The target is an alpha/beta fold hydrolase from Pseudomonadota, possibly a single domain of it: MSTFLYGAHVHANDIRQHYLRYGGHGPALILVPGITSPAITWGFVAERLGEKYDVYVLDVRGRGLSSSGPELAYDAETCAQDVNAFAAALNLGSYALLGHSMGARFALSAAALRP

The starting design is a 91-residue minibinder: RIEVEVDIDGDLPFPLSIEDLAFVIEFVLGEEADVDVDVRRVDDDTFRIKISIDIDDPDDFGQELAFFNPETGKYLALSFSDKDLEDLRAR

Predicted complex (target, then binder):
Amino acid sequence: MSTFLYGAHVHANDIRQHYLRYGGHGPALILVPGITSPAITWGFVAERLGEKYDVYVLDVRGRGLSSSGPELAYDAETCAQDVNAFAAALNLGSYALLGHSMGARFALSAAALRP
Amino acid sequence: RIEVEVDIDGDLPFPLSIEDLAFVIEFVLGEEADVDVDVRRVDDDTFRIKISIDIDDPDDFGQELAFFNPETGKYLALSFSDKDLEDLRAR
């Protein structure tokens, strides 16, 4: 049984990005899964972290309920821009990133692209 | 079986407890292998990650995990591949 608070979409970096929110209190965490894992598959981890953190689990472009299609770019820089744009669209002023597999590359690239 | 031990200088890059870090690592790696993870603080400036991995086909094993705090600029990046299973490293 998933205990996420809600799932939603936000338009950021020219696509519709989907996320699941857990916890709702404490420091903000954005979880960036690998490109083969939709956001819902992280429910067990996100529920545990939600006990102490405000957790946003992102569907990376082309995955889950986020925008997809052959016309979209899927290079690491574009996906990293998605992460930064996601945080900005939700007005997350303070947050940490947790990335797994390809999501780890996106999270580290997103960090490097921040001014 | 592969067993790796790494000592990492400094504090975690964000306010994640060492128990929560171990849980995340064990869950992430456990999707592809039987994994047991122990994370403990060895002294004021160092924590230790021990990982025991039991994987049937190491040629297909590939995992990357990164934690980054943009407010402090601190990060922890872990990379595991079939080539690197013998050496676990933090960055």

The site has two parts. Binder strand 4 pairs, backbone to backbone, with the target strand running from A96 to H100, and the loop that follows strand 4 reaches target S94, Y95 and R114. Binder helix 1 and the loop before it lie against the helical target residues W42, F44, V45, R48, L49 and K52, and against nearby Y53.

Nothing here is measured in a lab: the structures and the effect of each change are computed. All mutations are in the binder, and each step is compared with the baseline, the best design so far.

## Step 1: E71→V

E71→V leaves predicted affinity unchanged. In the loop after strand 4, the glutamate hydrogen-bonds to target S94, whereas valine only rests against it. That bond appears dispensable, and the starting design remains the baseline.

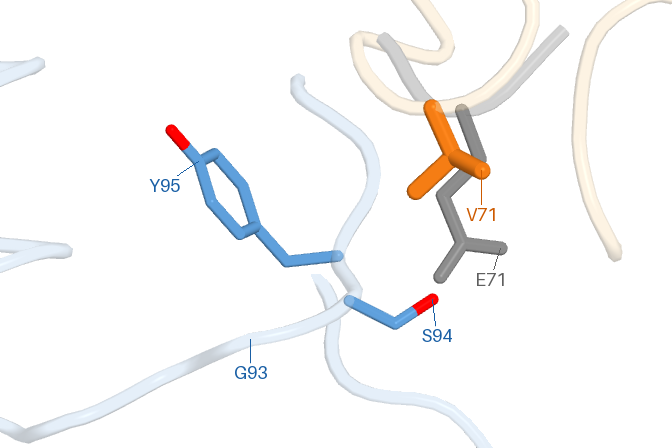
E71→V near target G93, S94 and Y95, with the old side chain gray, the new one orange and target residues blue. Here and below, any dashes link polar atoms that lie close in one sampled model; the text counts only contacts that most of the models share.

## Step 2: E64→Q

The calculation is indifferent to E64→Q, so it is not kept. This strand 4 residue bonds to target S101 through its backbone, which an uncharged glutamine does equally well.

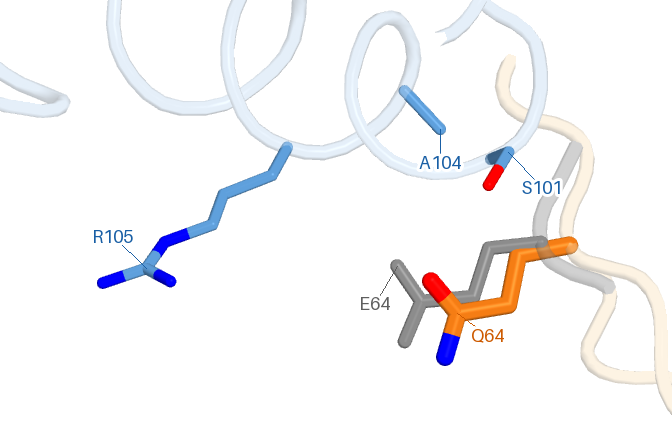
E64→Q beside target S101, A104 and R105.

## Step 3: F23→H

F23→H is computed to be neutral. In helix 1, phenylalanine lies against target F44, V45 and R48, while the smaller, more polar histidine makes no lasting contact. The contacts do not explain why this loss costs nothing. The baseline stays.

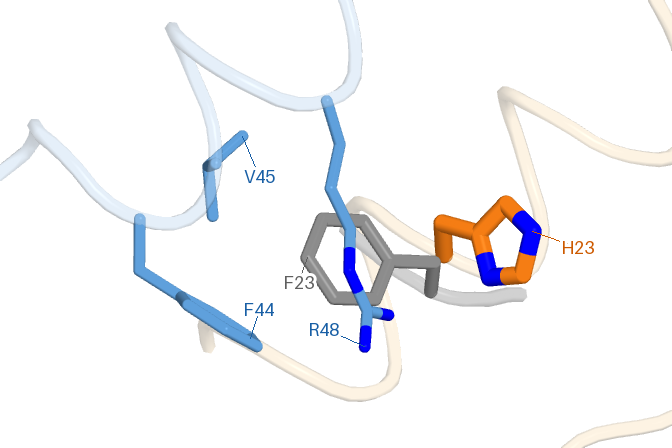
F23→H facing target F44, V45 and R48.

## Step 4: N69→K and A77→L

With N69→K and A77→L, predicted affinity increases. At the end of strand 4, asparagine only grazes target Y95, but the longer lysine hydrogen-bonds to target S94 and lies against A96. On strand 5, leucine makes the hydrophobic contact with target L108 that alanine can hardly reach. Binder P70 also gains contact with target L97. Either mutation could be responsible, and both enter the baseline.

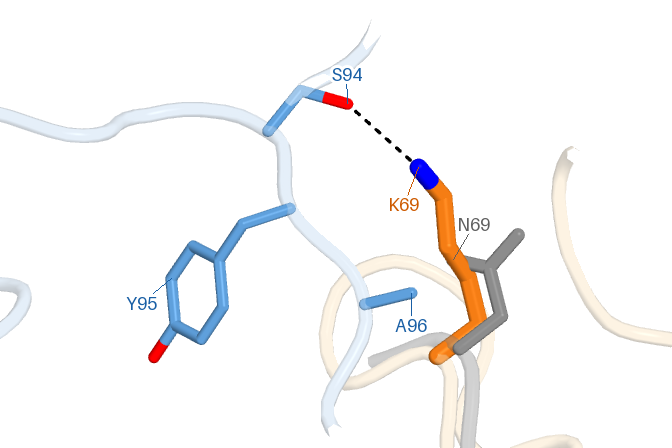
N69→K beside target S94, Y95 and A96.

## Step 5: P15→V, E64→Y and A66→T

P15→V, E64→Y and A66→T together make no computed difference. In the loop before helix 1, V15 keeps target P27 and trades L29 for Y53 and A96. On strand 4, Y64 loses the salt bridge that E64 now makes with target R105, while T66 adds packing against target G99 and L108. Both keep their backbone bonds. Gains and losses may cancel, and none of the mutations is retained.

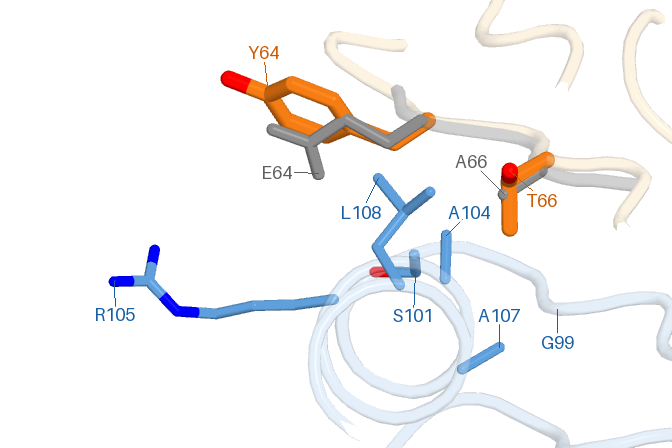
A66→T and E64→Y near target G99, S101, A104, R105 and L108.

## Step 6: L88→F

Predicted affinity holds steady with L88→F. Neither side chain at this loop position has a stable contact with the target, and the baseline keeps leucine.

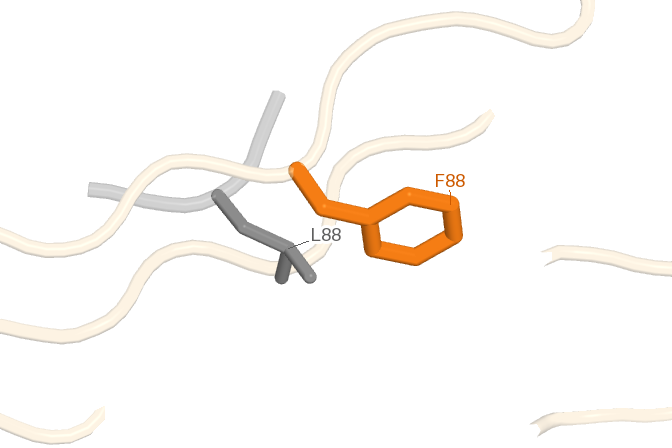
L88→F, with no target residue close enough to draw.

## Step 7: K69→Y and E71→Q

The pair K69→Y and E71→Q is neither favored nor disfavored. Both positions give up hydrogen bonds to target S94: tyrosine packs against target Y95 and A96, and glutamine merely touches the serine. This edge of the site seems to accept packing in place of polar contacts. The baseline is unchanged.

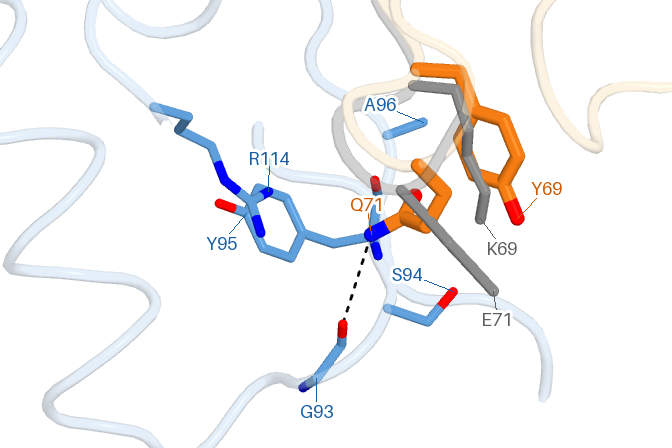
K69→Y and E71→Q around target S94, Y95 and A96.

## Step 8: P70→A

P70→A is disfavored by the calculation and is dropped. Just past strand 4, the proline ring fits against target Y95, L97 and R114. Alanine makes backbone hydrogen bonds to Y95 and R114 but loses L97, and binder K69 loses its hold on target S94 and A96. Proline probably supplies both nonpolar surface and a rigid turn, which the new bonds do not replace.

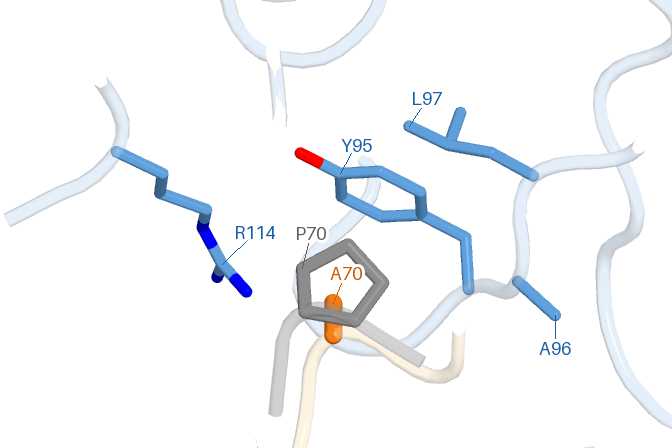
P70→A among target Y95, L97 and R114.

## Step 9: Q63→E and K69→D

Q63→E with K69→D is computed to be neutral. At the start of strand 4, glutamate preserves the hydrogen bond to target H100. The short aspartate loses lysine's bond to target S94 and only brushes Y95 and A96, again suggesting that position 69 is tolerant. Neither mutation is kept.

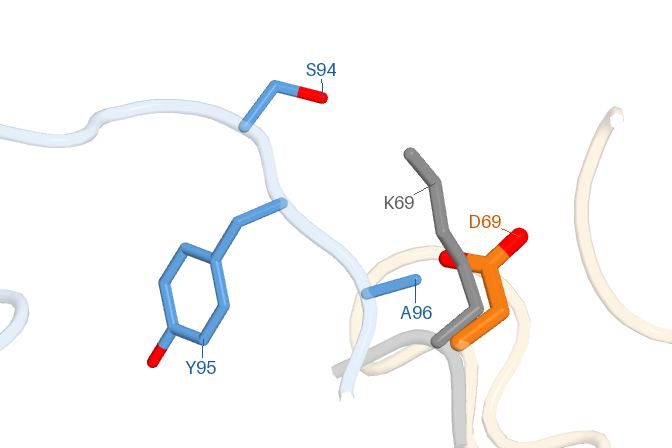
K69→D beside target S94, Y95 and A96.

## Step 10: L16→A, V24→T and V28→I

Predicted affinity decreases with L16→A, V24→T and V28→I. In the baseline, loop residue L16 touches target Y53, while in helix 1, V24 meets target L49 and L98, and V28 meets target W42 and H100. The mutant cannot be placed on the target with confidence, so its contacts are unknown. Shrinking one hydrophobic side chain, making another polar and enlarging a third could each disturb the fit. All are discarded.

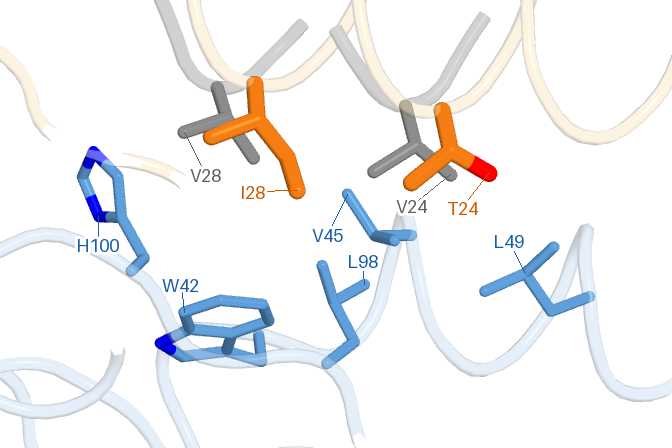
V28→I and V24→T near target W42, L49, L98 and H100.

## Step 11: F68→I, S79→E and D84→G

F68→I, S79→E and D84→G are favored by the calculation. On strand 4, position 68 keeps its backbone bond to target L97, but its packing shifts from L97 and A111 to the target's helical A107 and L108. Binder P70 takes up the contact with A111. Isoleucine is β-branched and suits strands, which may help. Positions 79 (strand 5) and 84 (a loop) make no steady target contact, though indirect effects cannot be excluded. All three mutations join the baseline.

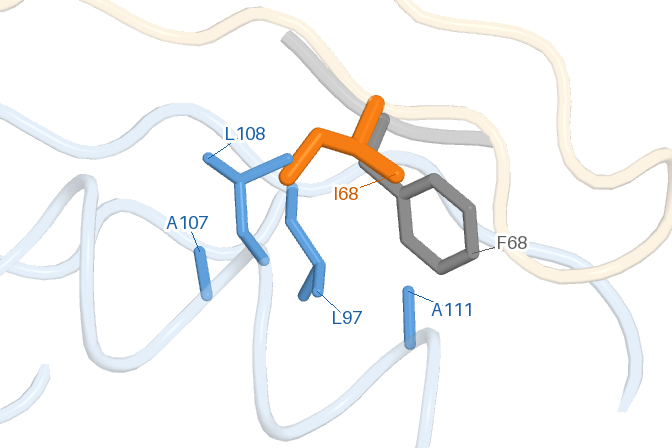
F68→I against target L97, A107, L108 and A111.

## Step 12: F27→Y

F27→Y does not shift predicted affinity. Either ring, projecting from helix 1, covers target F44 and V45, and the added hydroxyl brings no new contact. Phenylalanine stays.

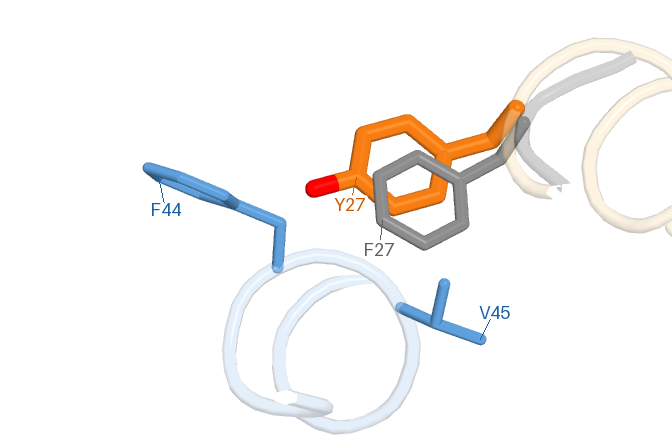
F27→Y against target F44 and V45.

## Step 13: F23→L and L65→M

The calculation shows no preference for or against F23→L with L65→M. L23 retains target R48 but loses F44 and V45. On strand 4, M65 leaves target H100 and only skims G99 and A104. As in step 3, thinner packing carries no evident penalty. The baseline stands.

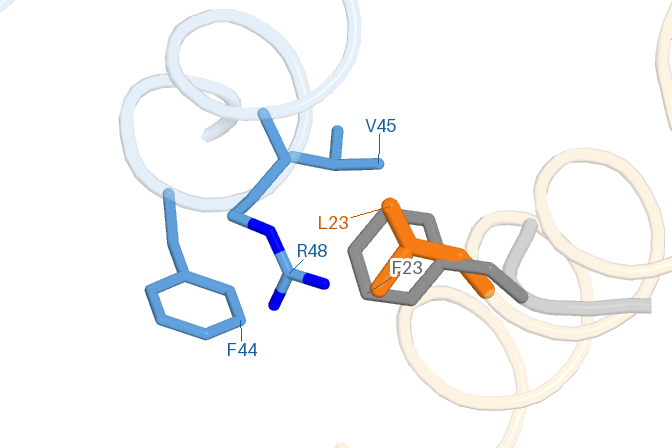
F23→L facing target F44, V45 and R48.

## Step 14: E71→D

E71→D is computed to be neutral and is not adopted here. The shorter acid keeps the charge and still hydrogen-bonds to target S94.

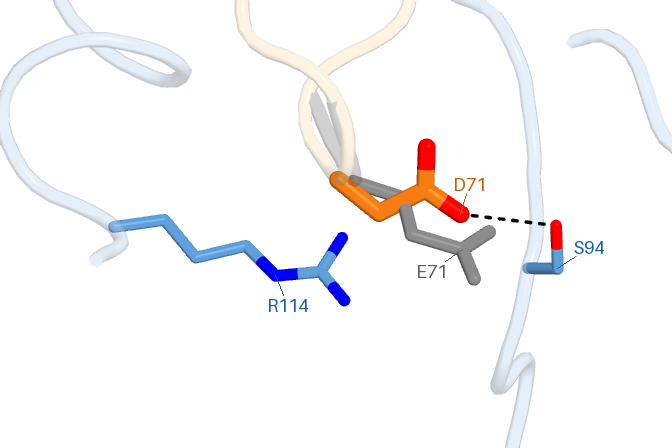
E71→D near target S94 and R114.

## Step 15: D20→E, F23→H and I68→L

The combination of D20→E, F23→H and I68→L is computed to be unfavorable. In helix 1, E20 keeps the salt bridge to target K52 and the hydrogen bond to Y53 but loses L49, and H23 again has no lasting target contact. L68 keeps its backbone bond while trading packing on target L108 for L97. F23→H alone was neutral on an earlier baseline, so the other mutations or their combination may be the cause. None is carried forward.

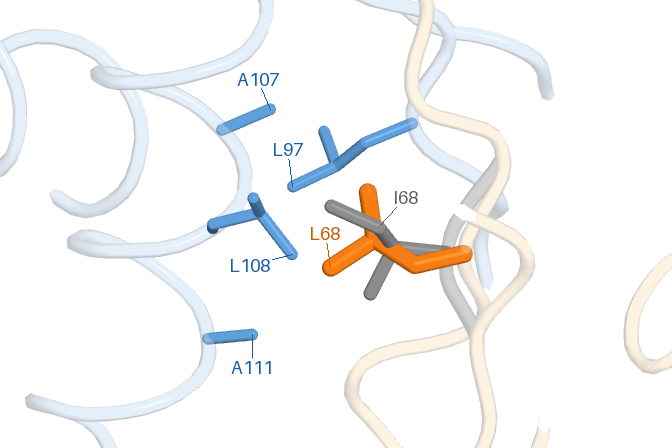
I68→L beside target L97, A107, L108 and A111.

## Step 16: L16→F and E71→D

Predicted affinity increases with L16→F and E71→D. Where leucine touches target Y53, phenylalanine reaches L29 and A96 on the target's strands. Binder P15 now packs against target Y53 and bonds to it through the backbone, while D71 keeps the bond to target S94. Since E71→D alone is neutral on this same baseline, the gain probably comes from the larger ring covering a hydrophobic patch. Both mutations enter the baseline.

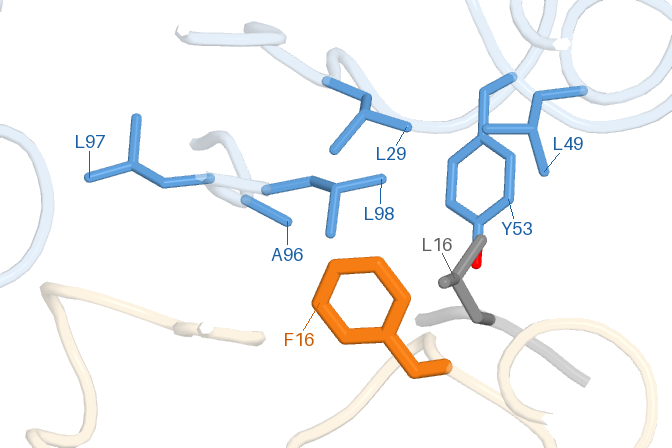
L16→F among target L29, L49, Y53 and A96.

## Step 17: E19→D

E19→D has no computed effect. Neither acid at this helix 1 position engages the target steadily, and the baseline keeps glutamate.

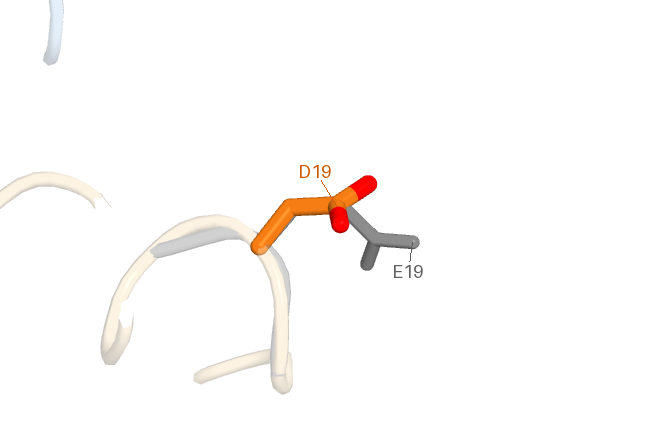
E19→D, with no target residue within drawing range.

## Step 18: F47→V

F47→V is computed to be favorable and joins the baseline. This strand 3 position has no stable target contact before or after. Elsewhere, binder A66 and L77 lose contact with target L108, and K69 with target Y95. The contacts do not explain the gain, which may arise within the binder's own fold.

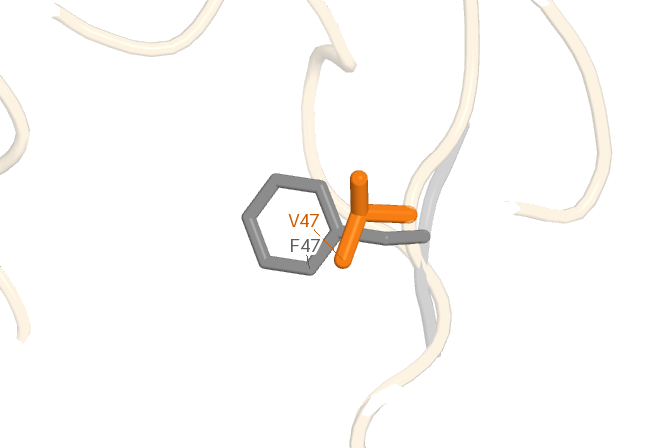
F47→V, with no target residue near enough to show.

## Step 19: P70→A

On this baseline, P70→A is strongly disfavored by the calculation. Proline now sits against target Y95, L97, A111 and R114. Alanine again forms backbone bonds to Y95 and R114, and this time keeps L97, but it loses A111. In both attempts, then, extra hydrogen bonds fail to compensate, presumably for the ring's shape and rigidity. Proline stays.

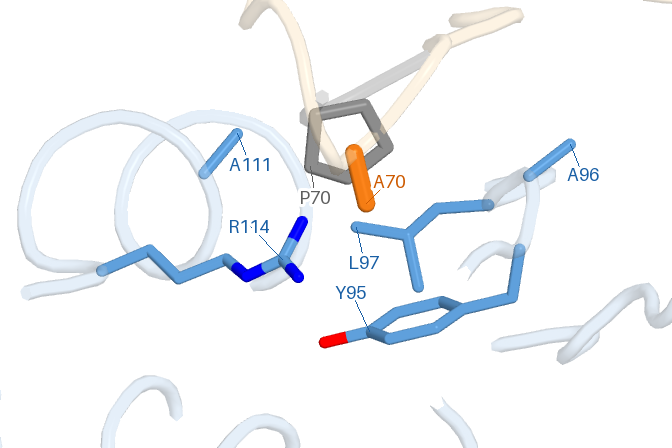
P70→A among target Y95, L97, A111 and R114.

## What the target wants

The best design is the baseline from step 18, carrying L16→F, F47→V, F68→I, N69→K, E71→D, A77→L, S79→E and D84→G. Its predicted affinity is far higher than that of the starting design, and its interface is modelled with confidence.

Its sequence is: RIEVEVDIDGDLPFPFSIEDLAFVIEFVLGEEADVDVDVRRVDDDTVRIKISIDIDDPDDFGQELAFIKPDTGKYLLLEFSDKGLEDLRAR

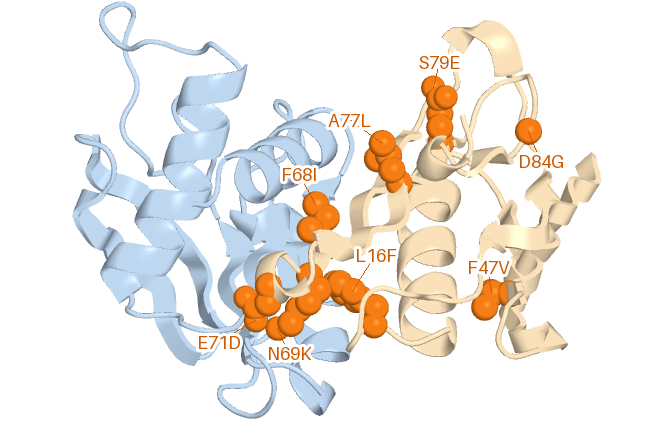
The final complex, with the target pale blue, the binder pale orange and side chains that differ from the start as orange spheres.

The predictions favor a binder strand whose positions 64, 66 and 68 pair through the backbone with target S101, G99 and L97, followed by proline at 70. They favor hydrophobic side chains shaped to the target: phenylalanine at 16 for target L29 and A96, and probably isoleucine at 68 for target L97, A107 and L108. Valine is also preferred to phenylalanine at 47, away from the interface.

In the modelled helix 1, D20 pairs with target K52 and Y53, valines 24 and 28 meet target L98 and H100, and the rings at 23 and 27 cover target F44 and V45. Position 27 accepts tyrosine, and position 23 can tolerate smaller residues. The side chains at 64, 69 and 71 also appear flexible in identity.

The clearest thing to avoid is alanine at 70. The calculation also disfavors combining L16→A, V24→T and V28→I, or D20→E, F23→H and I68→L, although the cause within each group remains unresolved.